Interviewer: What is the starting design, and how does it sit? It is an antibody Fv against a FeoA-like domain-containing ferrous iron transporter protein from Bacillota.

Target: MKASEMREGQRAIIQHIEMSKTDKKRLFYLGIYEGGVLTMLQKAPMKDPILYFAQGNQLILRKKDAQNIQVEVI

Starting design: VH: QVQLQESGPGLVKPSETLSLTCTVSGFSINDLLVHWVRQAPGKGLEWLGVIWNKGIRSYNTPFTSRLTISVDTSKNQFSLKLSSVTAADTAVYYCARADNGYFDHWGQGTLVTVSS VL: EIVLTQSPDFQSVTPKEKVTITCRASQDVSDELHWYQQKPDQSPKLLIKHATTLESGIPSRFSGSGSGTDFTLTINSLEAEDAATYYCQQSFFLKWTFGQGTKLEIK

Designer: Every structure and outcome here is a computed prediction, not a laboratory measurement. Numbering runs sequentially along each chain, without an antibody scheme.

In CDR-H2, heavy-chain Trp52 and Ile56 cover target strand residues around Leu51, while heavy-chain Lys54 pairs with target Glu8. In CDR-L3, light-chain Phe92 and Phe93 meet the target's helical Leu30, and light-chain Leu94 and Trp96 meet its Ile60. Light-chain Asp28 and Glu32 form salt bridges with target Arg26 and Arg62, respectively.

Interviewer: With that as the working design, what do light-chain Q27Y and L94D do?

Designer: Gln27 grazes target Tyr29, and Leu94 rests against target Gln58 and Ile60. Predicted affinity falls sharply, and the candidate has no reliable pose. A charge beside hydrophobic Ile60 is a plausible cause, though the edits are not separated.

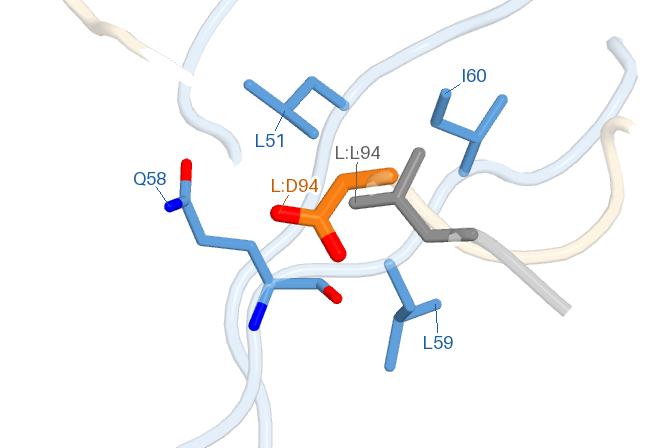
Light-chain L94D near target Gln58 and Ile60, with the old side chain gray, the new one orange and target residues blue. Only one of the repeated predictions is pictured each time, with dashes for its possible hydrogen bonds; a bond that most other predictions lack is treated as absent in the text.

Interviewer: What about heavy-chain R57H with light-chain E32T?

Designer: Arg57 has a backbone hydrogen bond to target Gln58, and Glu32 pairs with target Arg62. Predicted binding is greatly reduced, leaving the placement uncertain. Short, neutral threonine cannot keep that salt bridge, which may contribute.

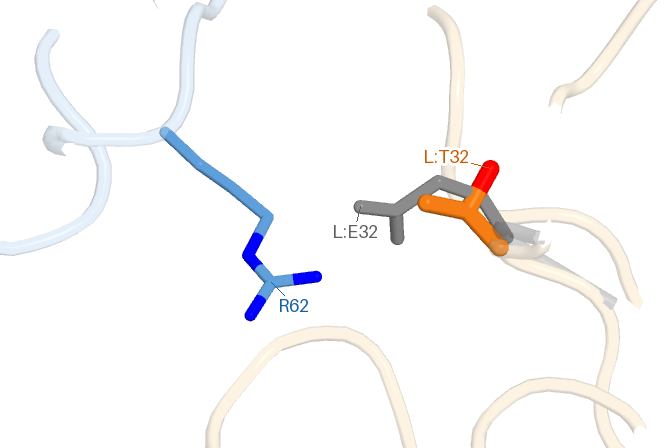
Light-chain E32T beside target Arg62, with the variant overlaid on the earlier pose.

Interviewer: And heavy-chain N53Y alone?

Designer: Asn53 hydrogen-bonds to target Gln42. Predicted affinity is much lower. There is no dependable structure to inspect, but tyrosine may be too bulky for this part of the loop.

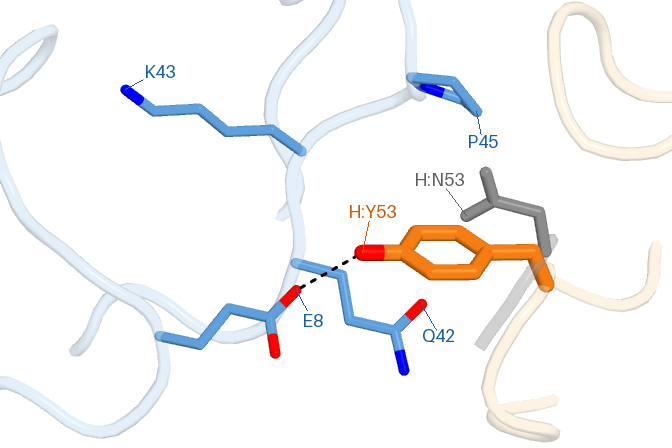
Heavy-chain N53Y near target Gln42, Lys43 and Pro45.

Interviewer: How does heavy-chain S58T fare?

Designer: Serine hydrogen-bonds to target Gln58. Predicted affinity rises substantially, and this becomes the working design. Threonine keeps the bond and also presses against the glutamine, so its extra methyl probably improves the fit. The gain comes even though heavy-chain Asn53 loses its bond to target Gln42.

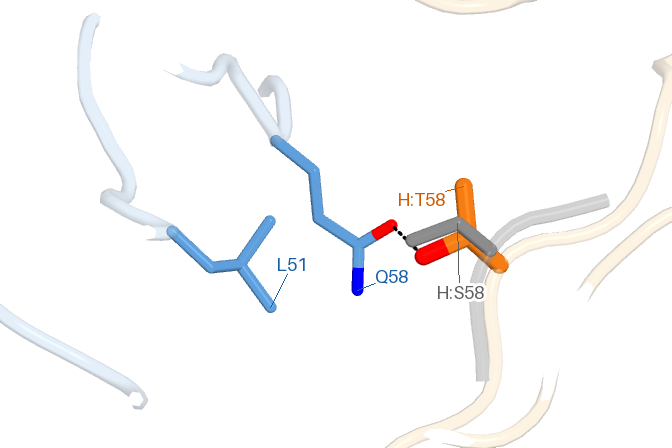
Heavy-chain S58T beside target Leu51 and Gln58.

Interviewer: What happens with heavy-chain G101T, in CDR-H3?

Designer: Glycine has no lasting target contact. Predicted binding is reduced. Threonine reaches target Pro49 and Arg62, and heavy-chain Asn100 bonds to target Asp48. However, target Arg26 trades light-chain Asp28 and Ser30 for light-chain Ile2 and Gln27. In this setting, the lost salt bridge may outweigh the additions.

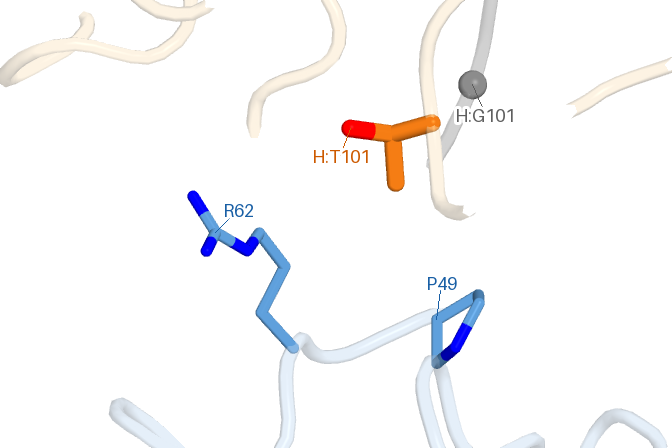
Heavy-chain G101T near target Pro49 and Arg62.

Interviewer: And heavy-chain G55K?

Designer: Gly55 only brushes target Gln42. Predicted affinity falls steeply. Lysine finds no stable partner, and neighbouring heavy-chain Ile56 loses contact with that glutamine. Glycine may allow a CDR-H2 backbone shape that lysine adopts poorly.

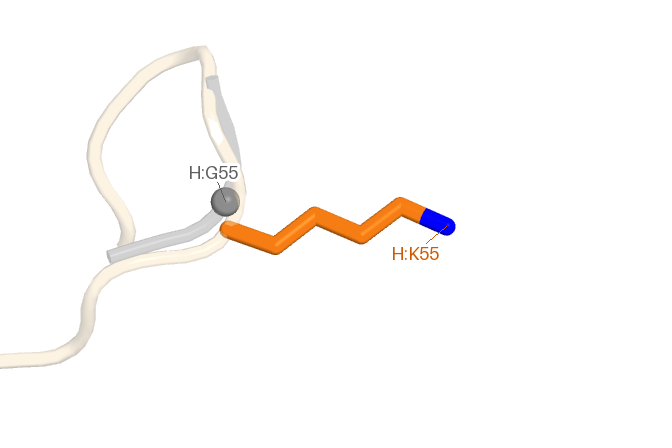
Heavy-chain G55K, with no target residue close enough to draw.

Interviewer: Suppose heavy-chain I56D comes with light-chain S91A?

Designer: Ile56 lies against target Leu41, Gln42 and Leu51, with a backbone bond to Gln42. Ser91 skims target Ile60. Predicted binding is strongly reduced, and no trustworthy pose emerges. Burying aspartate against leucines is the likelier problem, since they cannot replace the water around its charge.

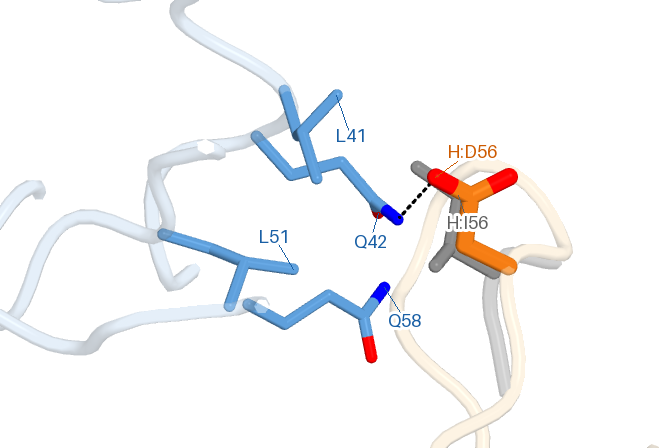
Heavy-chain I56D near target Leu41, Gln42 and Leu51.

Interviewer: What about heavy-chain N53P and N100E?

Designer: Asn53 now rests on target Pro45, while Asn100 hardly reaches target Asp48 and Pro49. Predicted binding is improved, and both edits join the working design. Proline keeps the Pro45 contact. Glutamate forms a salt bridge with target Arg62, which may offset its closeness to negatively charged Asp48 and the lost packing of heavy-chain Lys54 against target Glu8. Neither edit can take sole credit.

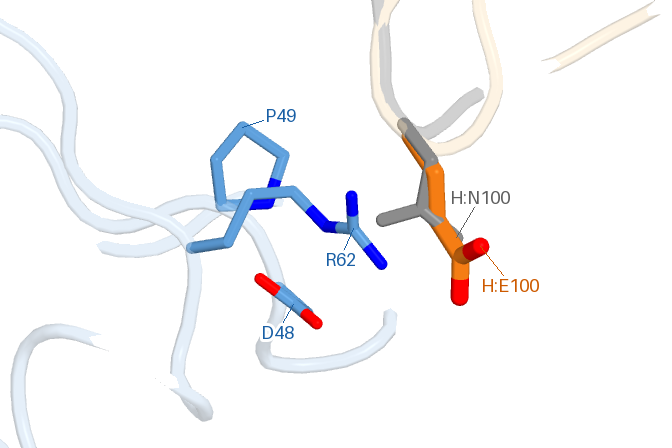
Heavy-chain N100E among target Asp48, Pro49 and Arg62.

Interviewer: How does a candidate with light-chain F92V, L94G and W96F compare?

Designer: Phe92 covers target Arg26 and Leu30, Leu94 spans target Gln58 through Ile60, and Trp96 also meets Ile60. Predicted affinity is far lower. Valine and glycine make only glancing contact, and phenylalanine makes none consistently. Light-chain Asp28 loses its salt bridge, although light-chain Glu32 gains one with target Lys64. Shrinking these side chains together probably removes too much hydrophobic surface.

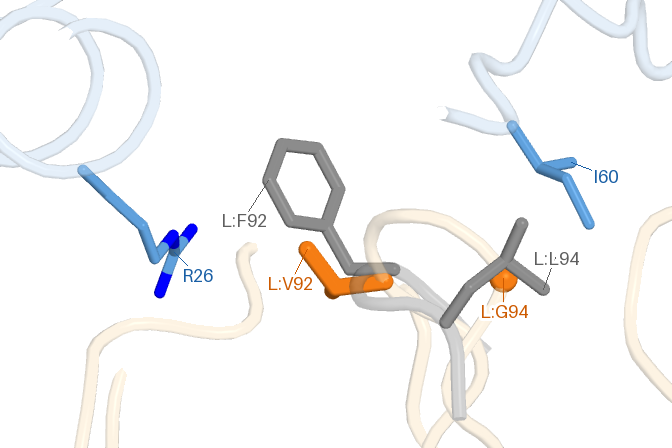
Light-chain L94G and F92V near target Ile60 and Arg26, with the old binder overlaid on the new pose.

Interviewer: What do heavy-chain L32Y, T58S and G101T do together?

Designer: Leu32 grazes target Pro45, Thr58 bonds to target Gln58, and Gly101 has no regular partner. Predicted affinity is higher, so all three enter the working design. Tyrosine still only grazes, serine keeps the bond, and Thr101 meets target Pro49, this time with the Arg26 salt bridge intact.

Earlier single edits favor Thr58 and Gly101, so the surrounding sequence seems to matter, or tyrosine compensates. The contacts do not settle which.

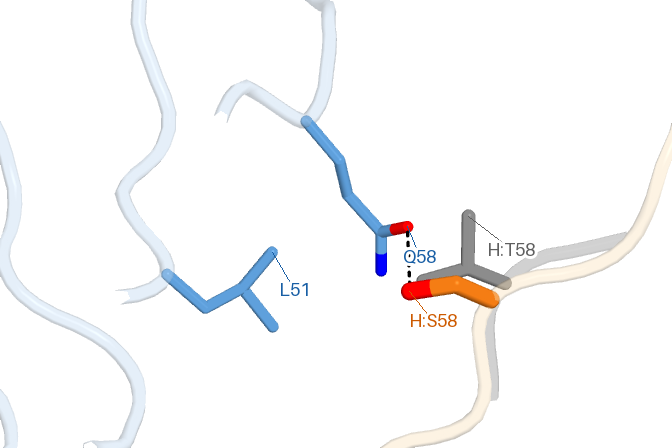
Heavy-chain T58S beside target Leu51 and Gln58.

Interviewer: And heavy-chain L33I with light-chain E32S and F92R?

Designer: Leu33 sits on target Ala44 and Pro45, Glu32 pairs with target Arg62, and Phe92 covers target Arg26 and Leu30. Predicted affinity falls a long way. Isoleucine keeps its contacts, serine hydrogen-bonds to Arg62, and the new arginine pairs with target Asp23 and Asp65. Yet target Arg26 and Arg62 both lose their salt bridges, and Leu30 loses a partner. The new charge pairs apparently cannot compensate.

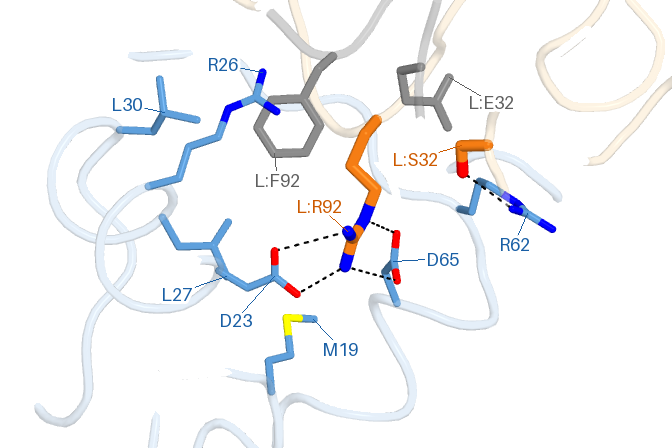
Light-chain F92R and E32S near target Asp23, Arg26, Arg62 and Asp65.

Interviewer: What follows from heavy-chain S58F with light-chain D28E and S91L?

Designer: Ser58 bonds to target Gln58, Asp28 pairs with target Arg26, and Ser91 skims target Ile60. Predicted binding is greatly reduced. Both new hydrophobic residues reach Ile60, but heavy-chain positions 57 and 58 lose their bonds to Gln58, and glutamate scarcely meets Arg26. Added packing seems a poor exchange for well-placed polar contacts.

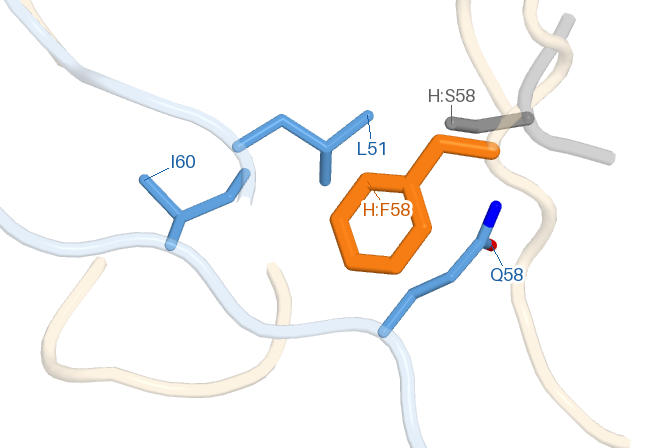
Heavy-chain S58F near target Leu51, Gln58 and Ile60.

Interviewer: How about heavy-chain W52F with light-chain D28S?

Designer: Trp52 touches target Gln42, Lys43, Ala44, Leu51 and Ile60, while Asp28 pairs with target Arg26. Predicted affinity is much lower. Phenylalanine keeps the same neighbours, serine replaces the salt bridge with a hydrogen bond, and light-chain Ser30 loses Arg26. The missing charge, the smaller ring or both could be responsible.

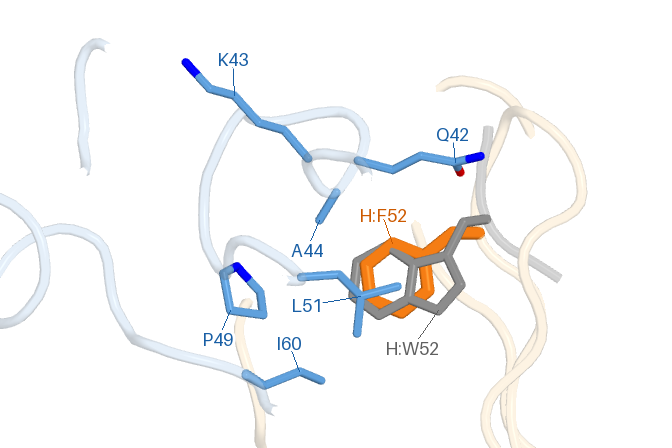
Heavy-chain W52F among target Gln42, Ala44, Leu51 and Ile60.

Interviewer: And heavy-chain W52F and E100D with light-chain F92L?

Designer: Trp52 covers that same patch, Glu100 pairs with target Arg62, and Phe92 meets target Arg26 and Leu30. Predicted binding is severely reduced, with no settled placement. Each edit preserves chemical character but shortens the side chain, suggesting that reach matters.

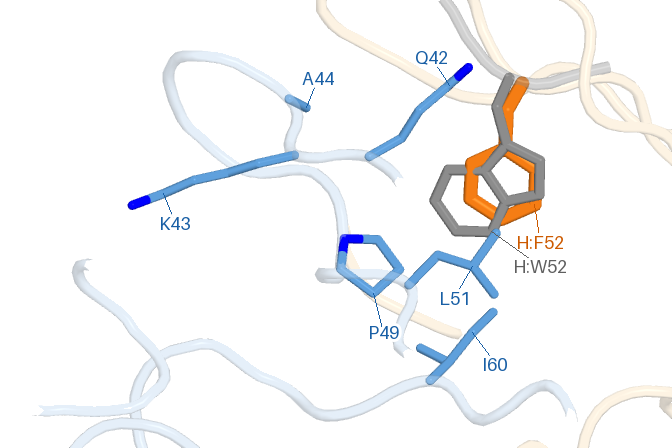
Heavy-chain W52F near target Lys43, Pro49, Leu51 and Ile60.

Interviewer: What do light-chain D28N and F93L do?

Designer: Asp28 pairs with target Arg26, and Phe93 lies against target Tyr29 and Leu30. Predicted affinity falls sharply. Asparagine still touches Arg26 but cannot form a salt bridge, while leucine only brushes Leu30. Both edits plausibly loosen the hold on this helix.

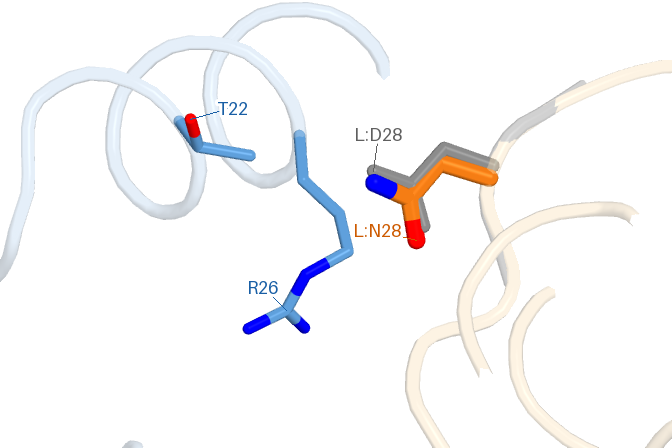
Light-chain D28N beside target Thr22 and Arg26.

Interviewer: How does heavy-chain R57S fare with light-chain F92L and F93T?

Designer: Arg57 has its backbone bond to target Gln58, and the phenylalanines together cover target Arg26, Tyr29 and Leu30. Predicted affinity is lower. Serine preserves the backbone bond and leucine keeps Arg26, but threonine hardly reaches Leu30. Thinner coverage of the helix is the likely cost.

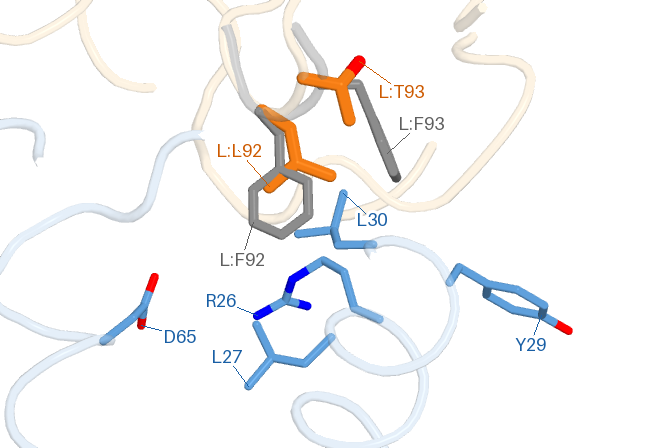
Light-chain F92L and F93T near target Arg26, Tyr29 and Leu30.

Interviewer: What about heavy-chain W52F with light-chain D28S and L94M?

Designer: Trp52 covers the patch around target Leu51, Asp28 pairs with target Arg26, and Leu94 touches target Gln58. Predicted binding is strongly reduced. Phenylalanine retains its neighbours, serine has only a backbone bond to Arg26, and methionine meets target Leu30, which light-chain Phe92 loses. Heavy-chain Ser58 also loses its hydrogen bond. The first two edits already fare poorly together, and methionine apparently offers no rescue.

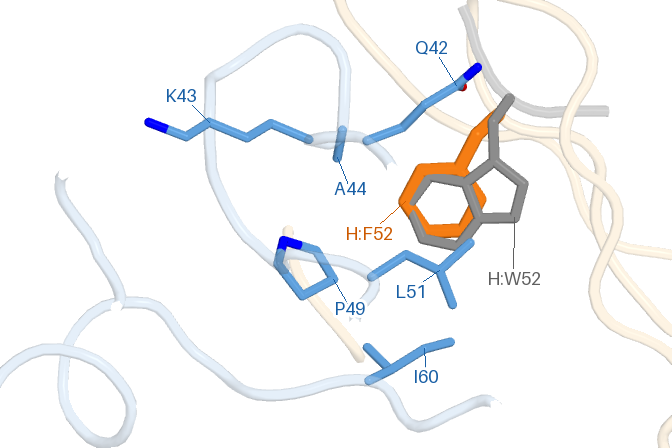
Heavy-chain W52F beside target Gln42, Lys43, Leu51 and Ile60.

Interviewer: Which candidate ranks highest overall?

Designer: The one carrying heavy-chain L32Y, N53P, N100E and G101T, with position 58 back at serine and the light chain unchanged. Its predicted affinity is far higher than the start's, and its interface is modelled with confidence.

Final design: VH: QVQLQESGPGLVKPSETLSLTCTVSGFSINDYLVHWVRQAPGKGLEWLGVIWPKGIRSYNTPFTSRLTISVDTSKNQFSLKLSSVTAADTAVYYCARADETYFDHWGQGTLVTVSS VL: EIVLTQSPDFQSVTPKEKVTITCRASQDVSDELHWYQQKPDQSPKLLIKHATTLESGIPSRFSGSGSGTDFTLTINSLEAEDAATYYCQQSFFLKWTFGQGTKLEIK

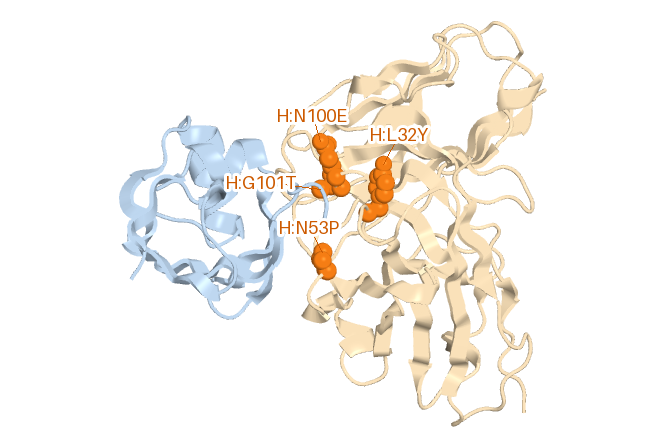
The final complex, with the target pale blue, the binder pale orange and side chains that differ from the start as orange spheres.

Interviewer: What does this target want from a binder?

Designer: The predictions favor broad hydrophobic coverage flanked by matched charges. Heavy-chain Trp52 and Ile56 cover the target's strands, while heavy-chain Leu33, Pro53 and Thr101 fit against its loop around Pro45 and Pro49. Aromatic light-chain Phe92 and Phe93 cover the helix, with light-chain Leu94 and Trp96 against target Gln58 and Ile60.

They also favor acidic partners for the target's arginines: light-chain Asp28 for Arg26, and light-chain Glu32 plus heavy-chain Glu100 for Arg62. Target Gln58 suits a small hydroxyl side chain at heavy-chain position 58.

They argue against tyrosine at heavy-chain 53 and lysine in place of heavy-chain Gly55. With less certainty, because those edits come in groups, they favor avoiding smaller aromatic replacements, charges on the hydrophobic patches, and any loss of the salt bridges to target Arg26 and Arg62.